# Mutations in a minibinder against magnesium-dependent phosphatase 1

The target was magnesium-dependent phosphatase 1 from Verrucomicrobiaceae.

Target sequence: MPRSRTPRFRLVIFDLDLTLWECGSVWWCDSLTPPLRWDGARRIDAHGIEVRLFPPVPSLLKSLHLAGYRLGIASRTQAPDIARQLLRDFAIDSYFTDFEIYPGDKSRHFHALRKSSGIDFSEMIFFDDEARNVESVSRLGVTACLLDHGITPGILEAFLPLSPPSGRENESP

Starting binder sequence: MLVQIYNGNEVTYAVEDKDGKFIPLDPEEDKKYIDAIEKFKKEHPGSKAVQSLTLEDVKELAK

All structures and changes in binding described here were predicted by computation, not measured in the laboratory.

## The first and third strands of the binder

Candidate 1 introduced Phe22Gln in the binder's third strand, where the phenylalanine rested against Gly154 and Ile155 of a target helix. The variant was predicted to bind far worse, and the starting design remained the template, the best design so far. Gln22 reached the same residues, so the likely cause was chemical: a polar amide is a poor cover for a nonpolar surface.

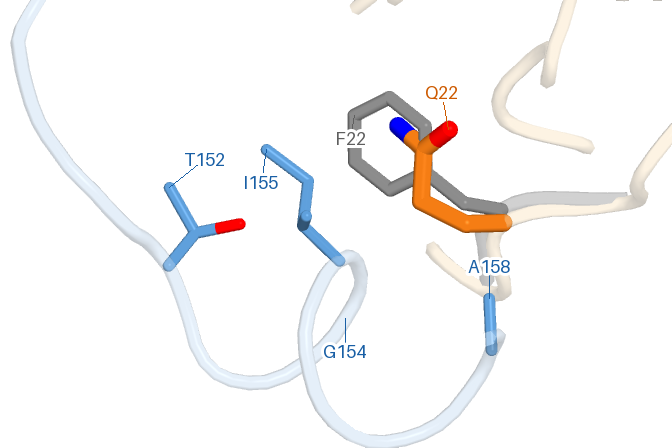
Phe22Gln beside target Thr152, Gly154, Ile155 and Ala158, with the old side chain in gray, the new one in orange and target residues in blue. Dashes in these pictures mark polar contacts in a single prediction; a bond that most other predictions lack is treated as absent in the text.

Candidate 2 combined Val3Ile/Asn7Ser/Phe22Tyr. In the first strand, Val3 touched target Cys145 and Ile155, and Asn7 hydrogen-bonded to target Thr143 and the Gly141 backbone; Phe22 covered target Gly154 and Ile155. The model indicated a weaker interface, and the set was dropped. Tyr22 kept its contacts, but Ile3 lost Cys145 and the shorter Ser7 only grazed the target. The missing hydrogen bonds were a plausible cause, though no mutation was isolated.

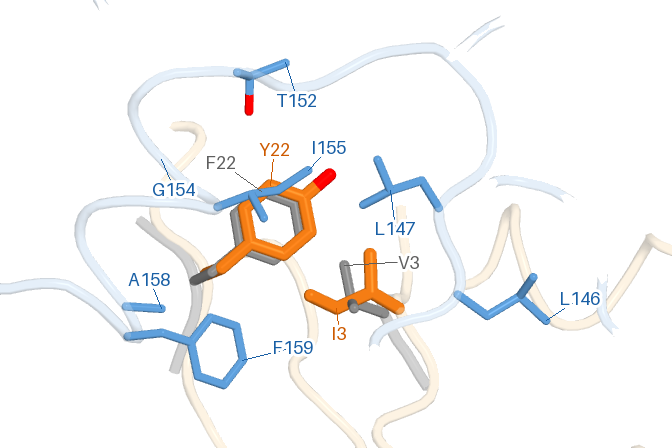
Val3Ile and Phe22Tyr with nearby target residues, including Leu147, Gly154, Ile155 and Phe159.

Candidate 3 carried Ile5Met/Tyr6Trp/Gln51His. Ile5 lay against target Cys145 and Phe159, Tyr6 met target Val134 and Glu135 while pairing with the Ala144 backbone, and Gln51 bonded to the target's Leu147 backbone beside Asp148. In the prediction, these changes appeared to compromise binding severely, and they were discarded. The binder could not be placed reliably, so its contacts offered no explanation.

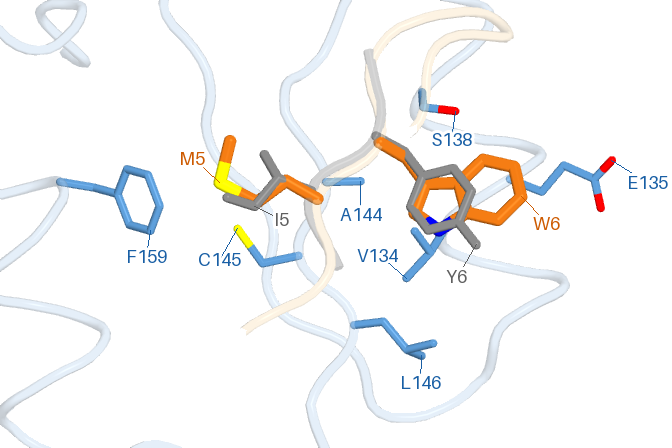
Tyr6Trp and Ile5Met near target Val134, Glu135, Ala144, Cys145 and Phe159.

## The second helix and the strand pairing

Candidate 4 made the single mutation Gln51Met in the binder's second helix, replacing the amide that bonded to the target's Leu147 backbone and touched Asp148. This variant was predicted to bind better and became the template. Met51 gave up the hydrogen bond but lay along target Leu146, Leu147 and Asp148, while binder Lys48 gained a salt bridge to Asp148. The broader packing and the charge pair may have outweighed the lost bond in this background.

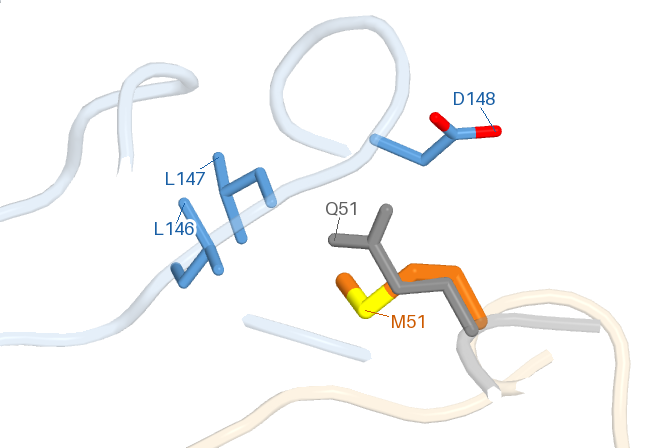
Gln51Met beside target Leu146, Leu147 and Asp148.

Candidate 5 tested Gln4Tyr, at a residue that touched target Leu146 and paired with it backbone to backbone. The modelled interface weakened, and Gln4 stayed. Tyr4 preserved both interactions, but binder Ile5 lost target Cys145 as binder Tyr6 gained packing against Ala144. The bulky ring may have shifted how the strand sat.

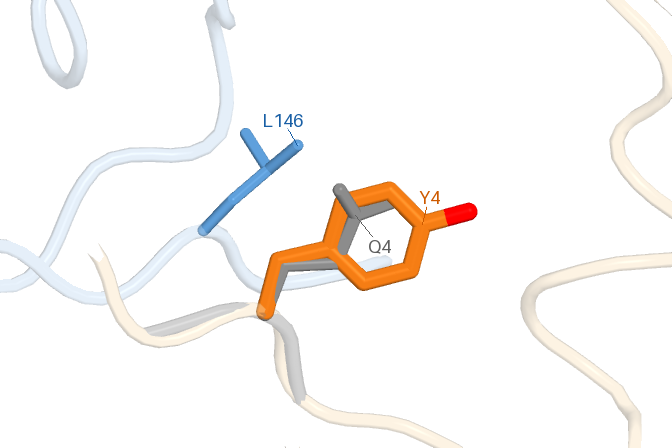
Gln4Tyr next to target Leu146.

Candidate 6 introduced Tyr6His, where the tyrosine contacted target Val134 and Glu135 and bonded to the Ala144 backbone. The change appeared neutral in the prediction and was not adopted. His6 kept Val134 and the backbone bond but lost Glu135, and binder Val3 lost target Leu147. The tyrosine ring itself therefore seemed dispensable.

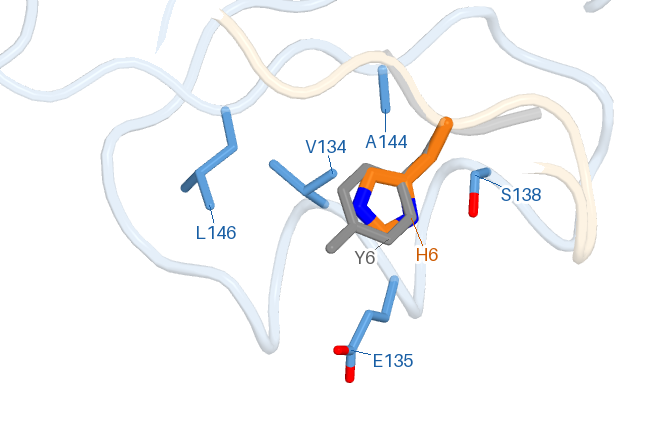
Tyr6His near target Val134, Glu135, Ser138, Ala144 and Leu146.

## The third strand and the loops

Candidate 7 placed Phe22Met at the contact with target Gly154 and Ile155. The variant was expected to bind about as well as the template, which was retained. Met22 touched only Gly154, binder Met1 picked up Ile155, and binder Val3 lost target Cys145. Set beside Phe22Gln, this suggested that nonpolar character mattered more here than an aromatic ring.

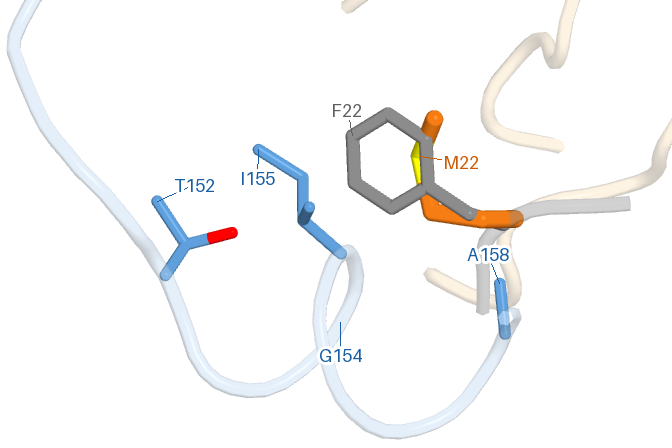
Phe22Met facing target Thr152, Gly154, Ile155 and Ala158.

Candidate 8 combined Ile5Phe/Asp26Asn/Pro27Ala. Ile5 sat against target Cys145 and Phe159, Asp26 bonded to the backbone of the target's Met1, and Pro27 had no lasting contact. The model showed a much weaker interface, and none was kept. Phe5 additionally reached target Thr143, but Asn26 lost its bond, binder Val3 lost target Cys145 and Leu147, and binder Tyr6 lost Glu135. The larger ring may have displaced the strand, although the loop mutations could also have contributed.

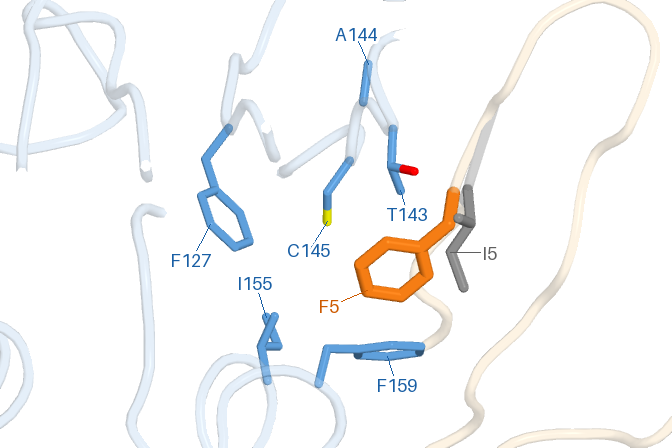
Ile5Phe among target Phe127, Thr143, Cys145, Ile155 and Phe159.

Candidate 9 carried Phe22Ile/Pro45Lys/Met51Asn. Phe22 covered target Gly154 and Ile155, Pro45 made no steady contact, and Met51 lay along target residues 146 to 148. The combination was computed to be roughly neutral, leaving the template unchanged. Ile22 touched target Gly154 and Ala158, Lys45 stayed unengaged, and Asn51 traded packing for a bond to the target's Leu146 backbone. Binder Tyr6 and Lys48 gained contacts with that same target strand, so gains and losses may have cancelled.

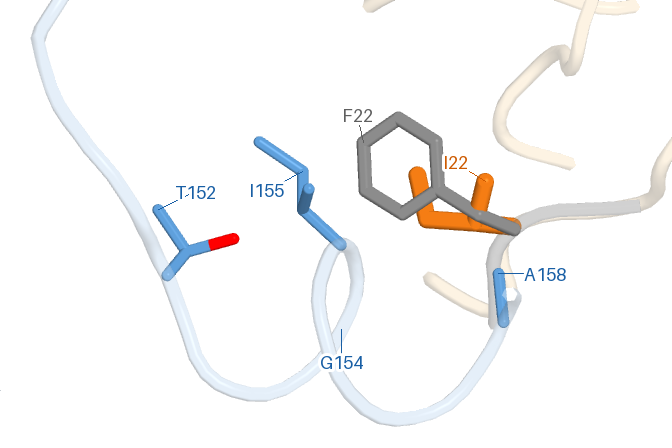
Phe22Ile near target Thr152, Gly154, Ile155 and Ala158.

Candidate 10 made Pro27Gln, at a loop position without a persistent target contact. It was predicted to bind about equally well and was not carried forward. Gln27 did not engage the target either, which probably explained the indifference.

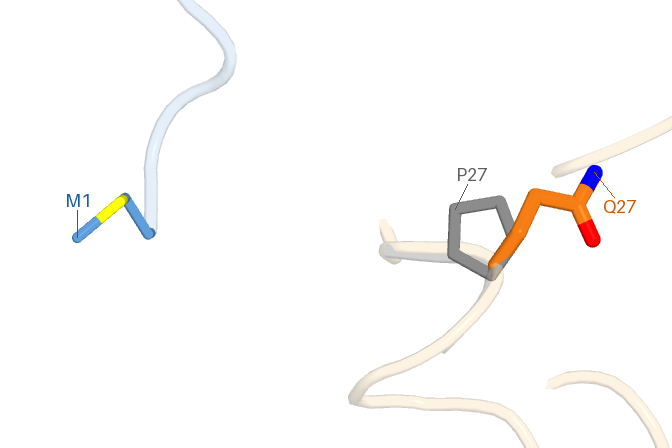
Pro27Gln with the target's Met1.

Candidate 11 combined Gly8Leu/Phe22Ile/Pro27Glu. Gly8 bonded through its backbone to target Ser138, Phe22 met target Gly154 and Ile155, and Pro27 lay free of the target. The modelled interface strengthened, and this became the template. Leu8 kept the backbone pairing and added contacts with target Arg139 and Gly141, Ile22 extended to target Ala158, and Glu27 remained unengaged. Binder Lys48 switched its salt bridge from target Asp148 to Asp129. The added packing was a plausible source of the gain, but the mutations were not separated.

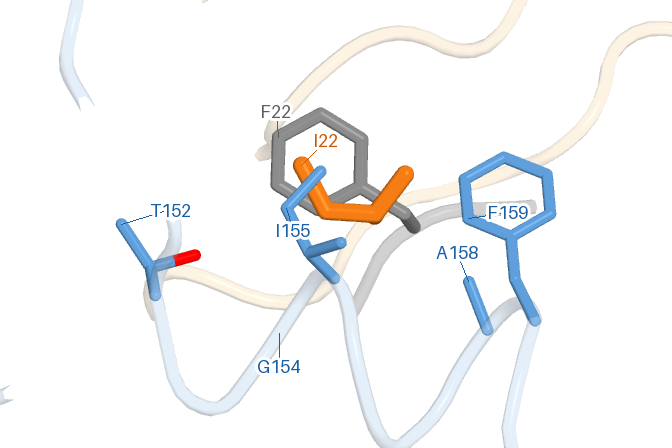
Phe22Ile against target Gly154, Ile155, Ala158 and Phe159.

Candidate 12 introduced Leu8Ala, shortening the side chain that touched target Arg139 and Gly141. The mutation appeared to compromise predicted binding, so Leu8 stayed. Ala8 retained the backbone bond to target Ser138 but neither packing contact, suggesting that the leucine's reach across the end of this target helix was useful.

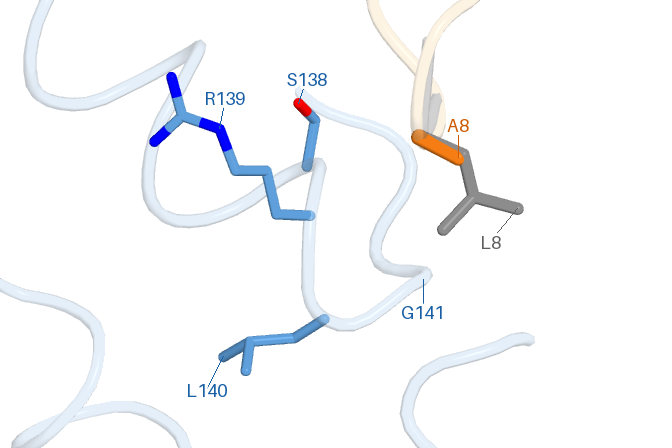
Leu8Ala beside target Ser138, Arg139, Leu140 and Gly141.

## The first strand and its flanking contacts

Candidate 13 carried Tyr6Met/Asn9Asp/Met51Gln. Tyr6 now touched target Val134, Glu135 and Leu146 while pairing with Ala144, Asn9 had no stable contact, and Met51 lay along target residues 146 to 148. The variant was predicted to bind better and became the template.

Met6 kept all but Leu146, and Asp9 made no steady contact. The restored Gln51 matched the methionine's packing and also bonded to the target's Asp129 and Leu147 backbones, while binder Met1 gained target Leu147 and Asp148, and Val3 gained Phe159. Glutamine thus made more extensive contacts than in the starting design. Its merit may have depended on the background, though the gain could not be assigned to one mutation.

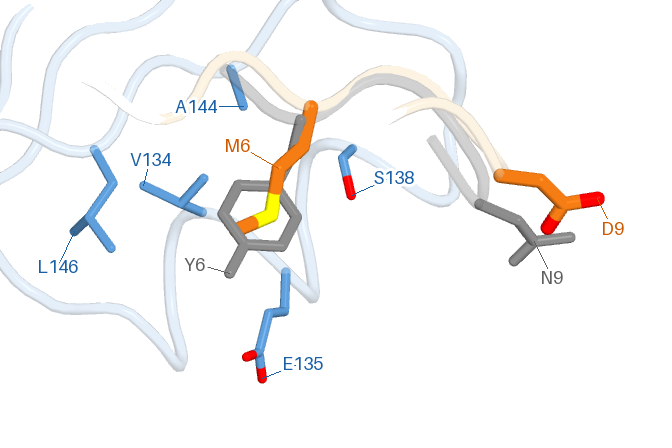
Tyr6Met and Asn9Asp, with target Val134, Glu135, Ser138, Ala144 and Leu146.

Candidate 14 tested Met6Leu, where the methionine met target Val134 and Glu135 and paired with Ala144. The model indicated a weaker interface, and Met6 was retained. Leu6 made the same contacts, which left the loss unexplained. Its branched shape may have fitted less well than methionine's flexible chain.

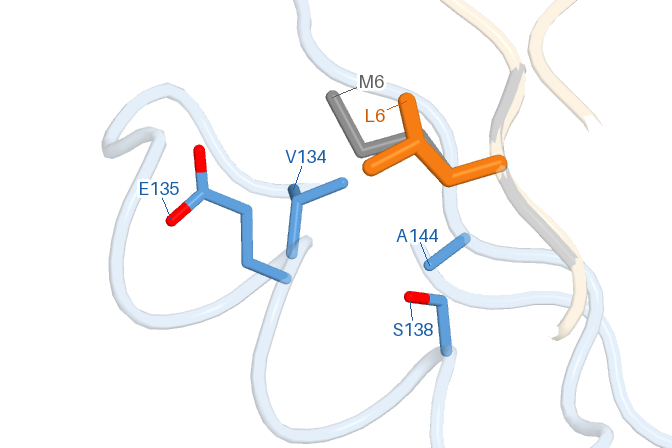
Met6Leu near target Val134, Glu135, Ser138 and Ala144.

Candidate 15 made Ile22Gln, at a side chain that by now spanned target Gly154, Ile155, Ala158 and Phe159. Computed binding fell sharply, and the mutation was rejected. Gln22 kept only Gly154, and binder Met1 and Val3 shifted to other partners. As in candidate 1, a polar amide seemed ill suited to this hydrophobic helix face.

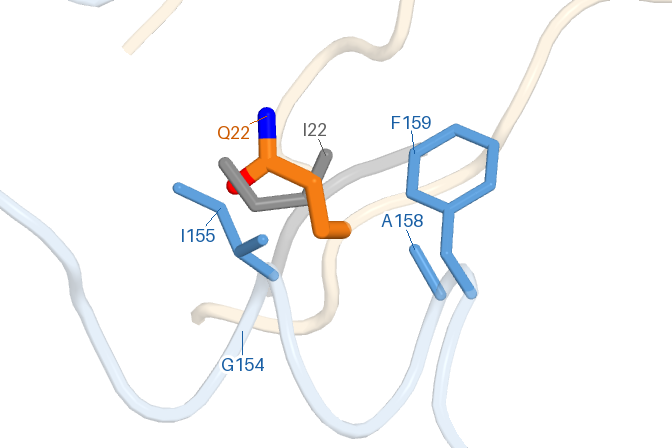
Ile22Gln facing target Gly154, Ile155, Ala158 and Phe159.

Candidate 16 combined Ile5Val/Leu8Val/Ser52Leu. Ile5 touched target Cys145 and Phe159, Leu8 reached target Arg139 and Gly141, and Ser52 hydrogen-bonded to target Asp148. The variant was expected to bind worse and was set aside. Val5 kept its partners, but Val8 retained only the backbone bond to target Ser138, and Leu52 merely brushed Asp148. Binder Met1 and Val3 also lost target Leu147. Any of these losses could have contributed, and the one at position 8 echoed Leu8Ala.

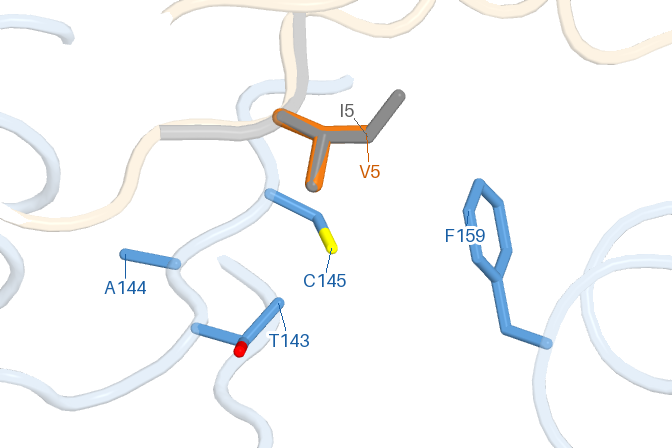
Ile5Val beside target Thr143, Ala144, Cys145 and Phe159.

Candidate 17 introduced Val3Trp/Gln4Tyr/Gln51Tyr. Val3 contacted target Leu147 and Phe159, Gln4 paired with target Leu146, and Gln51 bonded to the target's Asp129 and Leu147 backbones. The modelled interface weakened greatly, and the template stood. Trp3 reached target Phe127, Cys145, Leu147 and Ile155, and Tyr4 kept its pairing, but Tyr51 lost its hydrogen bonds and touched only Leu146. The added bulk may have crowded the interface, and Gln4Tyr had already been unfavorable alone.

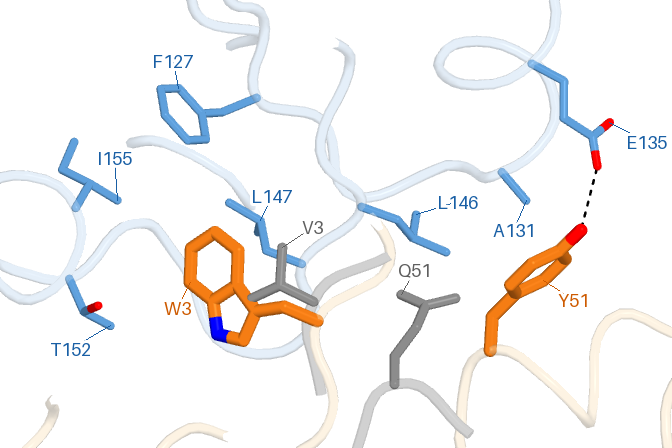
Val3Trp and Gln51Tyr with target residues including Phe127, Leu146, Leu147 and Ile155.

Candidate 18 tested Leu8Met at the contact with target Ser138, Arg139 and Gly141. The change appeared neutral for predicted binding, and Leu8 was kept. Met8 reproduced the leucine's contacts, suggesting that sufficient reach mattered more than exact shape.

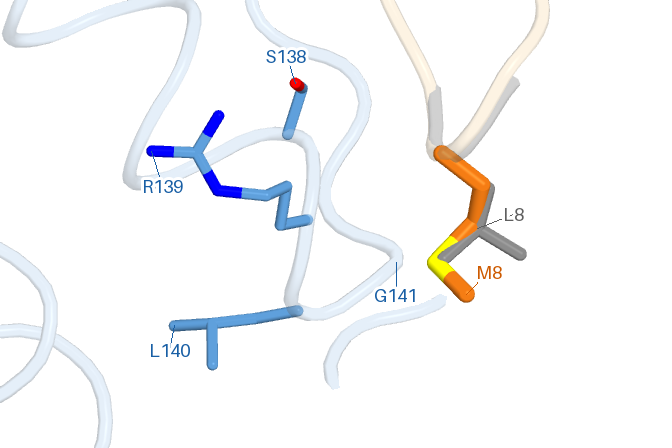
Leu8Met beside target Ser138, Arg139, Leu140 and Gly141.

## The interface as a whole

The best design was candidate 13, which had a confidently modelled interface and was predicted to bind far better than the start. It carried Tyr6Met/Gly8Leu/Asn9Asp/Phe22Ile/Pro27Glu, with position 51 back at glutamine.

Final binder sequence: MLVQIMNLDEVTYAVEDKDGKIIPLDEEEDKKYIDAIEKFKKEHPGSKAVQSLTLEDVKELAK

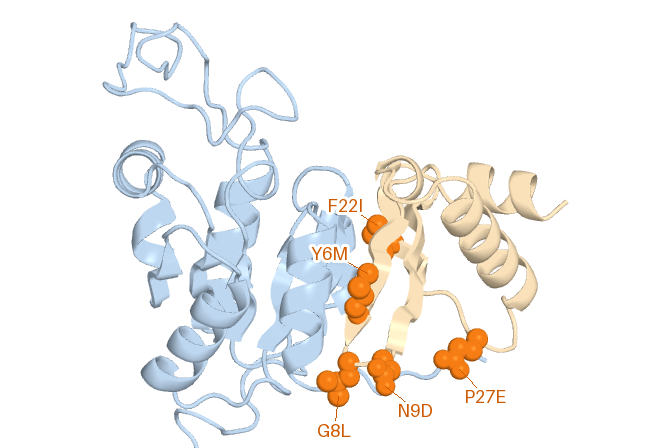
The final complex, with the target in pale blue, the binder in pale orange and side chains that differ from the start as orange spheres.

The predictions favored a binder strand paired along the target's exposed strand edge, with binder positions 4, 6 and 8 bonding to the backbones of target Leu146, Ala144 and Ser138. Binder Val3 and Ile5 supplied compact nonpolar side chains near target Cys145, Leu147 and Phe159. Position 22 needed a hydrophobic residue, such as isoleucine, phenylalanine or methionine, against the target helix at Gly154. Position 8 favored leucine or methionine, long enough to reach target Arg139 and Gly141. At position 6, methionine was preferred to leucine, while tyrosine and histidine were comparable in an earlier template.

Polar contacts bordered this core: binder Asn7 with target Gly141 and Thr143, Lys48 with target Asp129, and Ser52 with target Asp148. Position 51 accepted methionine or glutamine, long side chains able to lie along target residues 146 to 148.

The predictions argued most clearly against glutamine at binder position 22, alanine at 8 and tyrosine at 4. Large aromatics at 3, 5 and 51, tryptophan at 6, and loss of the side-chain hydrogen bonds at 7 or 52 were also disfavored, though only in combination with other mutations.